Designing a nanobody against an RNA-binding S4 domain

The target is a bacterial RNA-binding S4 domain-containing protein: MAKVFQLAREDIRLDALLKEAGIASSGGEAKHLIQSGQVRVDGAVELRRSTRLGPGMTVRVGPHELRLAGPPASPTP

The starting nanobody, numbered sequentially along its chain, is: QVQLVESGGGLVQAGGSLRLSCAASGRIPSNAVVGWFRQAPGKEREFVAVVLWGGDITDYAHSVKGRFTISRDNAKNTVYLQMNSLKPEDTAVYYCAVLEPLPDDEVKEYWGQGTQVTVSS

Predicted starting complex, target first:
Amino acid sequence: MAKVFQLAREDIRLDALLKEAGIASSGGEAKHLIQSGQVRVDGAVELRRSTRLGPGMTVRVGPHELRLAGPPASPTP
Amino acid sequence: QVQLVESGGGLVQAGGSLRLSCAASGRIPSNAVVGWFRQAPGKEREFVAVVLWGGDITDYAHSVKGRFTISRDNAKNTVYLQMNSLKPEDTAVYYCAVLEPLPDDEVKEYWGQGTQVTVSS
Repeated sequence: MAKVFQLAREDIRLDALLKEAGIASSGGEAKHLIQSGQVRVDGAVELRRSTRLGPGMTVRVGPHELRLAGPPASPTP
Repeated sequence: QVQLVESGGGLVQAGGSLRLSCAASGRIPSNAVVGWFRQAPGKEREFVAVVLWGGDITDYAHSVKGRFTISRDNAKNTVYLQMNSLKPEDTAVYYCAVLEPLPDDEVKEYWGQGTQVTVSS
């Protein structure tokens, strides 16, 4: 079941995404999920915590599936 | 340093089964993710199945879930892919890989030479 995650800016780190989406309760849990091979980004296994994710990308972790949406229409930074 | 050797590929008719083996020379760290990737001619390499070397966490590509099973034997330093209900679209070179996360957020990758799997209709 895909859930839309609304980005506050143009990108987010993978580990930050897992924490902000409530999938990981801590940085350590996010690290574990990522480095144990449980995370896919656009269908590919991703082991790097710092991978930058932007609008249109899909992240899957176990039963969770997130579709990233860009920031609301706003001025360029 | 890890070297990987795949075996078990071959020609099989649709609906058939094959079991791939990947024997590692050298120690696989317990935090490494080990598994199988494949590449059909003219296509990008794609994820098939992975297992955490130090645990029982596994994941599969949607296209193979329910048909393929990854397993490991730590004593033999070997990972296996049992492929059942094979389809012509499973035809590819299958690569074994060890993906080791490092402290600086790098990933060290070790790849085998690949083994050809050909599924005829």

All structures and binding effects described here are computed, and none has been measured.

The first candidate is L52F, in CDR2, where the leucine rests against the target's S36. After this swap, the binder is predicted to gain affinity, and it becomes the best design so far. Phenylalanine keeps the same partner, and its broader ring probably covers this helical residue more fully.

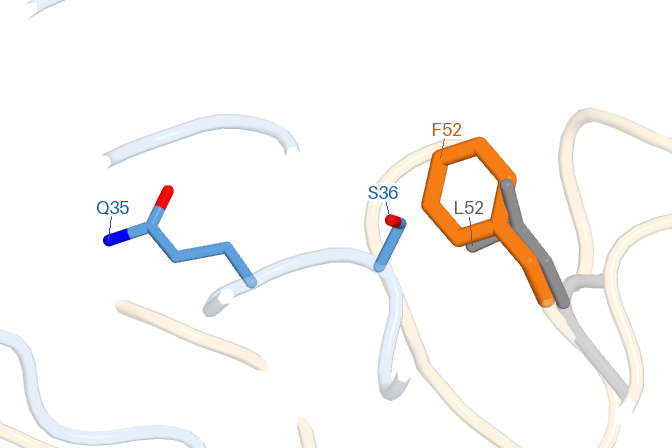
L52F beside target Q35 and S36, with the old side chain gray, the new one orange and the target's residues blue. These views use one predicted model apiece and draw its polar contacts as dashes; the text counts only contacts that most of the models share.

Next come V50R and D59Q, both in CDR2. The valine touches target V45, and the aspartate forms a salt bridge with target R40. This variant is predicted to be far less able to bind, and it finds no reliable placement on the target. A long cation near R40 and the loss of the salt bridge could each contribute.

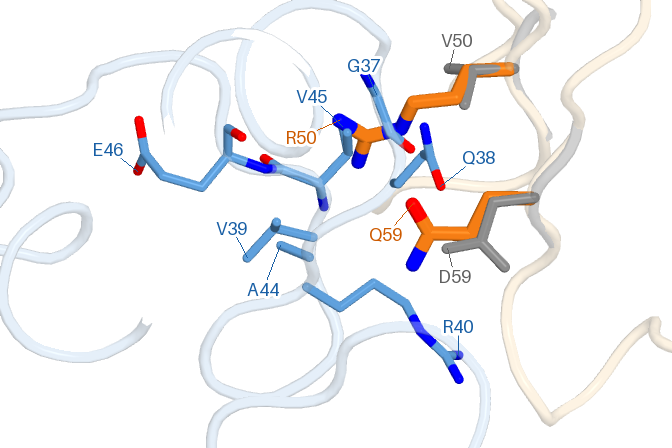
V50R and D59Q laid onto the earlier design's pose, near target R40 and V45.

D59E lengthens the acid that pairs with target R40, while L99Y replaces a CDR3 leucine lying against target L47. It would seem that the pair leaves predicted affinity much lower. No convincing complex forms. The charge is preserved, so extra reach or bulk is the likelier trouble, though at which position is unclear.

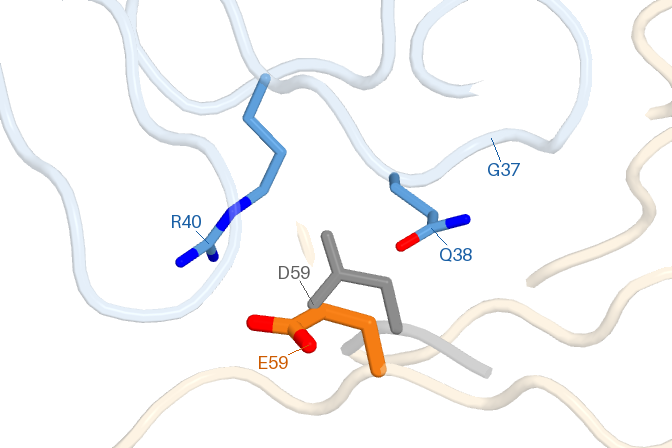
D59E beside target G37, Q38 and R40.

F52G removes the ring that covers target S36. In the prediction, this appears to impair binding severely. Glycine makes no lasting contact, and the binder's framework F47 also loses hold of target V45. A side chain at 52 probably helps seat the wider interface, and glycine may loosen the loop as well.

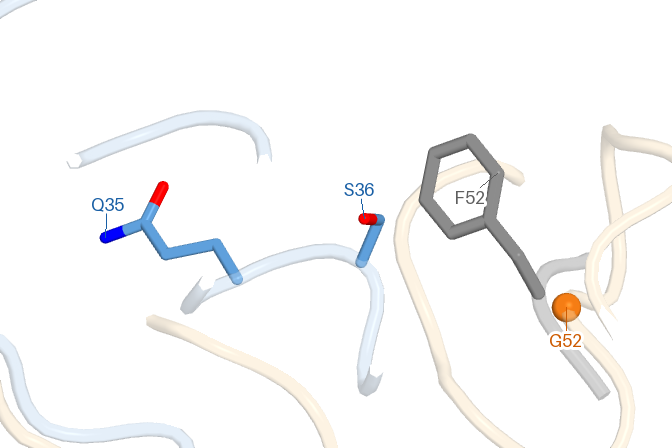
F52G beside target Q35 and S36.

L99F and E106D both fall in CDR3, where the leucine meets target L47 and the glutamate makes a salt bridge with target R48. In this binder, they sharply reduce computed binding. The nanobody docks differently, with F99 touching target S36, G37 and L47, and D106 only grazing R48. The ring may force the shift, or the shorter acid may fail to anchor the loop.

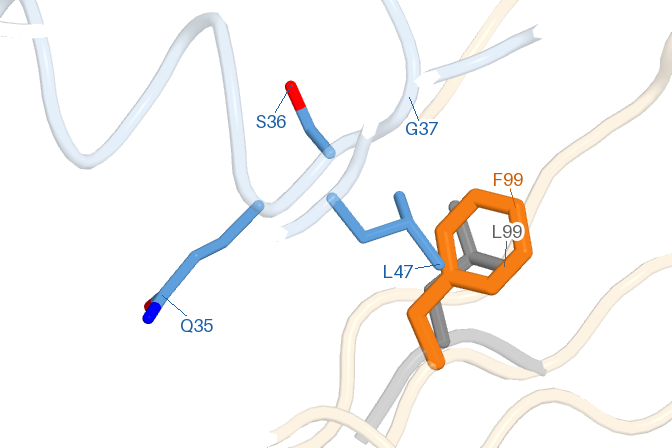
L99F near target S36, G37 and L47, with the old binder laid onto the new pose.

Consider L99W, a lone swap of that same leucine against target L47, which is predicted to worsen binding greatly. The binder has no dependable position on the target. All the aromatics tried at 99 have fared badly, and this isolated case suggests there is little room for a large ring.

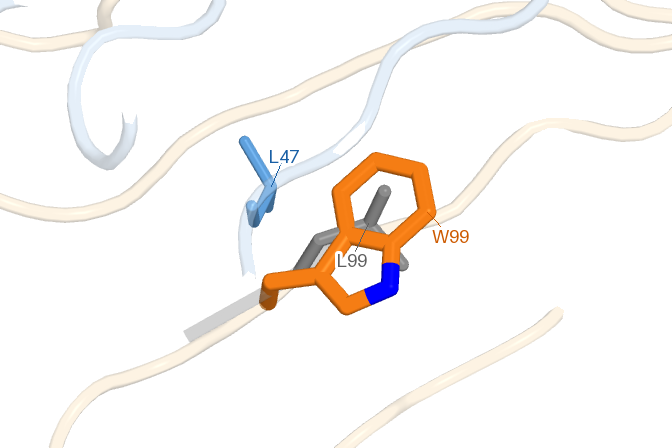
L99W laid onto the earlier design's pose, beside target L47.

P101A changes a CDR3 proline that leans on target Q35. After this swap, the binder is expected to show about the same affinity as the best design so far, which keeps its proline. Alanine still reaches Q35, so a small nonpolar contact seems sufficient without the proline's rigidity.

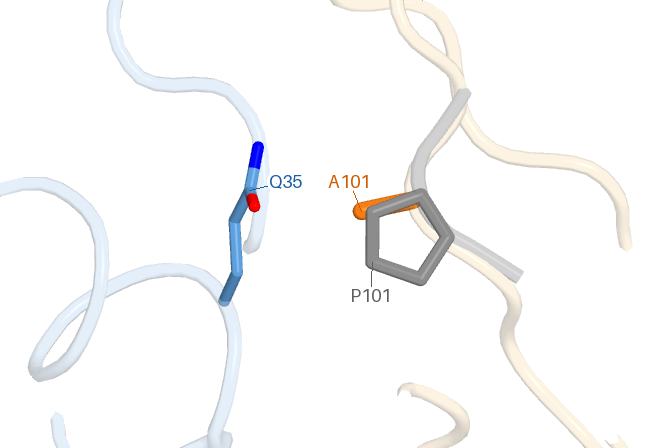
P101A beside target Q35.

V50I enlarges the valine against target V45, and it comes with D105Y. That CDR3 aspartate lies along target R48 and R49, hydrogen bonding through its own backbone to R48, and also bonding to the backbone of target R49 and S50 and to the S50 side chain. The variant is predicted to be much less able to bind, and it has no credible docked structure. Tyrosine could hardly reproduce that compact network, although crowding by the isoleucine cannot be excluded.

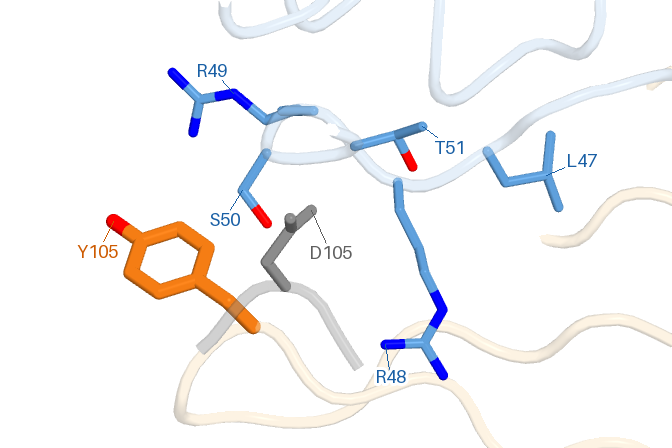
D105Y laid onto the earlier design's pose, near target R48, R49 and S50.

V107P replaces a CDR3 valine nestled against target L47 and R48. It would seem that this leaves modelled affinity far lower. The complex becomes uncertain. Proline restricts the backbone and removes its amide hydrogen, so it may distort the loop that also carries D105.

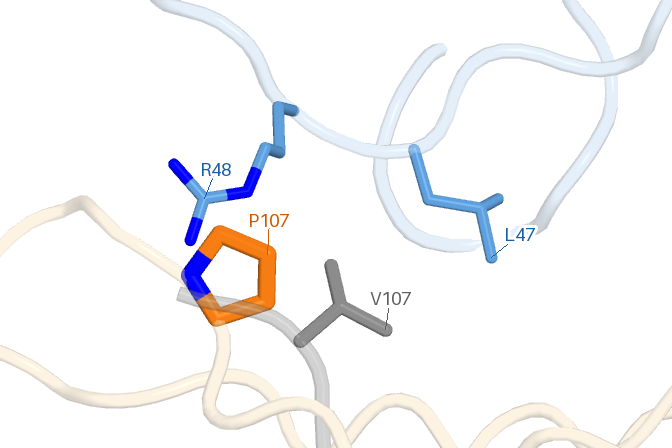
V107P beside target L47 and R48.

F52L restores leucine at the contact with target S36, and E109K reverses the charge of a CDR3 residue with no persistent target contact. Together they appear to impair predicted binding badly, leaving no reliable docking. This candidate differs from the starting design, which does dock, only by E109K, so suspicion falls on the lysine. The contacts do not explain it, though added positive charge may be unwelcome near an arginine-rich surface.

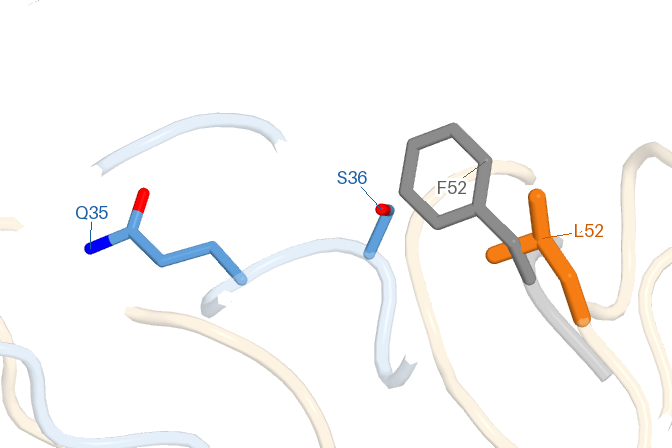
F52L beside target Q35 and S36.

The next candidate pairs F52L, at target S36, with D59N, at the salt bridge to target R40. In this binder, the pair strongly boosts computed binding, and it becomes the best design so far. L52 still touches S36, while N59 lies against R40 and hydrogen bonds both to it and to the backbone of target G37. The binder's F37 loses its contact with target V45.

Since 52 is back to leucine, D59N is the only difference from the starting design, which this candidate far surpasses in the predictions. Asparagine is about the size of aspartate but can donate a hydrogen bond as well as accept one. Engaging the target's backbone apparently outweighs the lost charge pairing.

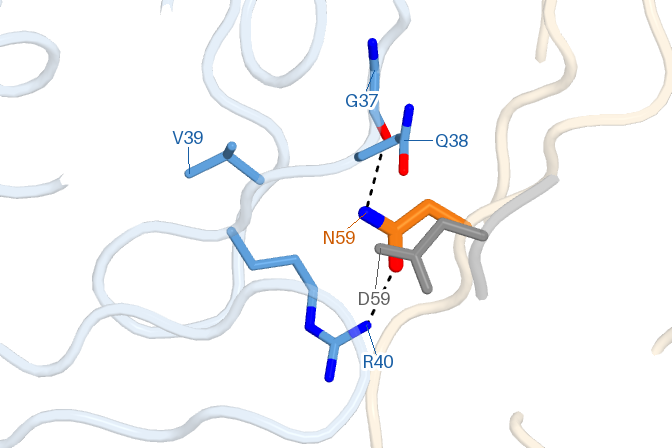
D59N beside target G37, Q38, V39 and R40.

Consider N59D with D105N, which undoes the amide at target G37 and R40 and neutralizes the acid bonded to target R49 and S50. The combination is predicted to worsen binding greatly, and no trustworthy complex emerges. Giving up N59 presumably costs something. But this is also the starting design with only D105N added, and its failure to dock suggests that the charge at 105 matters.

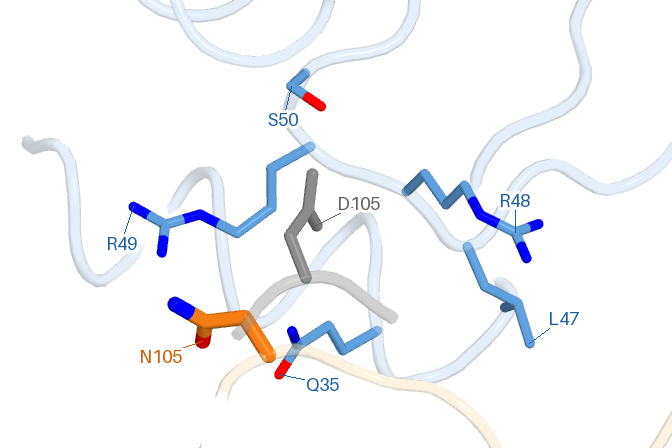
D105N laid onto the earlier design's pose, near target R48, R49 and S50.

N59Y puts an aromatic ring in place of the amide that links target G37 and R40. After this swap, the binder is expected to lose much of its affinity. It no longer settles into a clear position. Tyrosine is probably too large, and its hydroxyl too far out, to make the same short-range bonds.

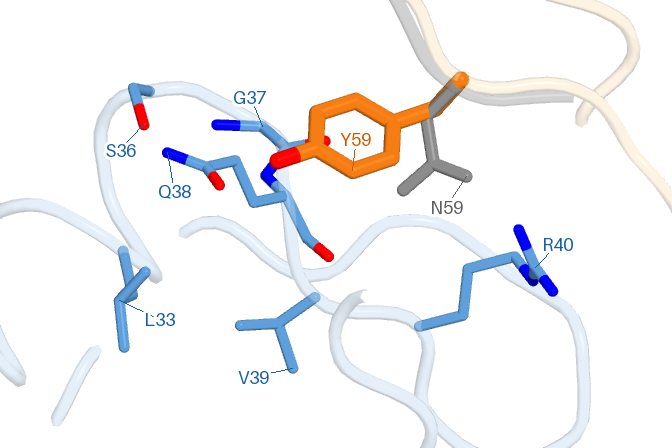
N59Y laid onto the earlier design's pose, near target G37, Q38 and R40.

D105E adds a methylene to the acid that grips target R49 and S50. The variant is predicted to be far less able to bind. Glutamate still touches R49, bonds to S50 and even gains a salt bridge with target R13, but the hydrogen bonds to the backbone of R49 and S50 are gone. Charge alone seems insufficient, and aspartate's shorter reach is probably what fits this loop.

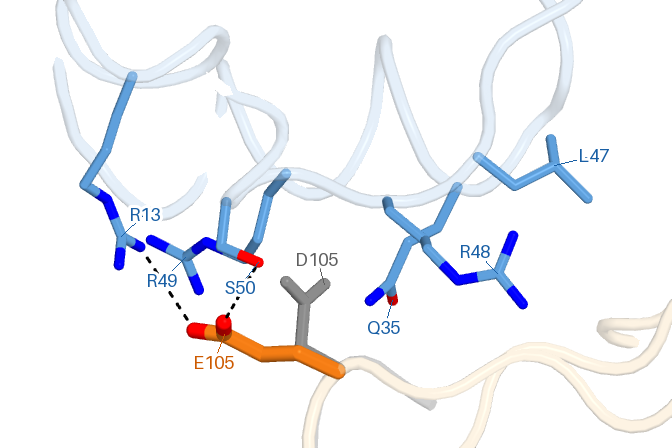
D105E among target R13, R48, R49 and S50.

N59H offers another polar side chain in place of the asparagine bonded to target G37 and R40. It would seem that this leaves predicted affinity much lower. The binder cannot be placed with any certainty. Histidine can both donate and accept, but its ring likely holds those groups in the wrong geometry.

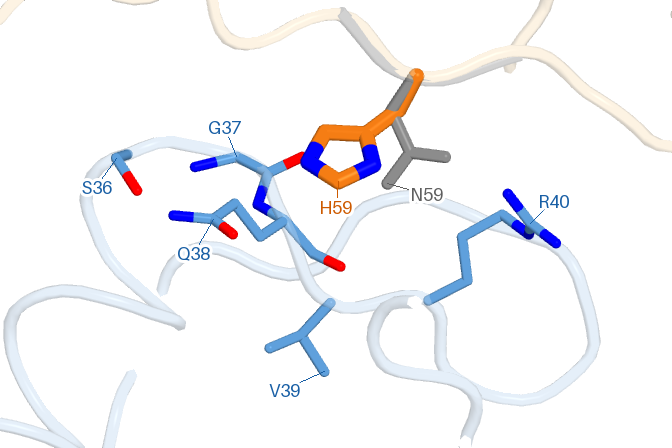
N59H laid onto the earlier design's pose, near target G37, Q38 and R40.

L52G strips the side chain from the contact with target S36, while D105N removes the charge beside target R49 and S50. In the prediction, the pair appears to impair binding severely. No well-defined complex results. Both substitutions have featured in earlier losses, and their shares here cannot be separated.

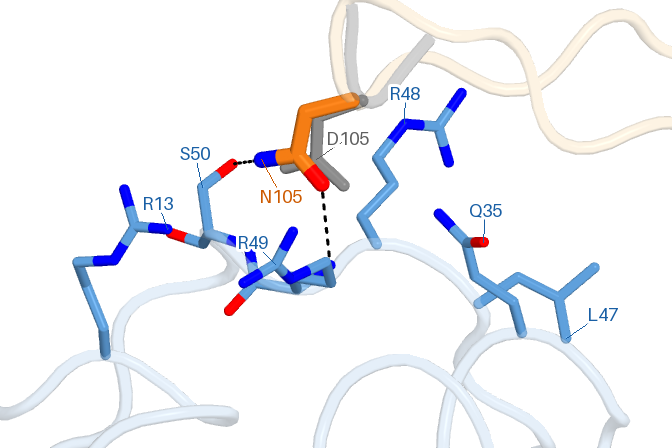
D105N near target R13, R48, R49 and S50.

The best design overall is the starting nanobody with D59N alone, predicted to bind far better than the start and with a confidently modelled interface: QVQLVESGGGLVQAGGSLRLSCAASGRIPSNAVVGWFRQAPGKEREFVAVVLWGGDITNYAHSVKGRFTISRDNAKNTVYLQMNSLKPEDTAVYYCAVLEPLPDDEVKEYWGQGTQVTVSS

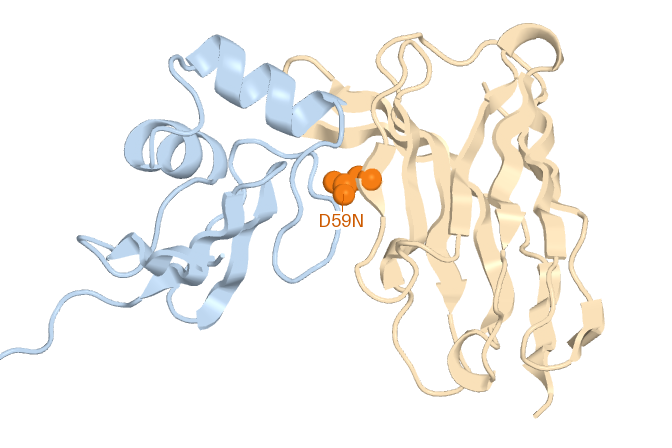
The whole final complex, with the target pale blue, the binder pale orange and the side chain that differs from the start as orange spheres.

The predictions favor a binder that meets this target's loops with short, well-placed polar side chains. At binder position 59 they favor asparagine, bonded to target R40 and the G37 backbone, over aspartate or a ring. At 105 they favor aspartate against target R49 and S50, where both length and charge seem to count.

Around these anchors, the predictions favor modest nonpolar residues, with L99 and V107 against target L47, V50 and F47 against target V45, and proline or alanine at 101 against target Q35. Position 52 needs a substantial hydrophobic side chain over target S36. Phenylalanine is predicted to beat leucine there alongside D59, but is untested with N59. They argue against glycine at 52, large rings at 59 or 99, proline at 107 and, more tentatively, lysine at 109.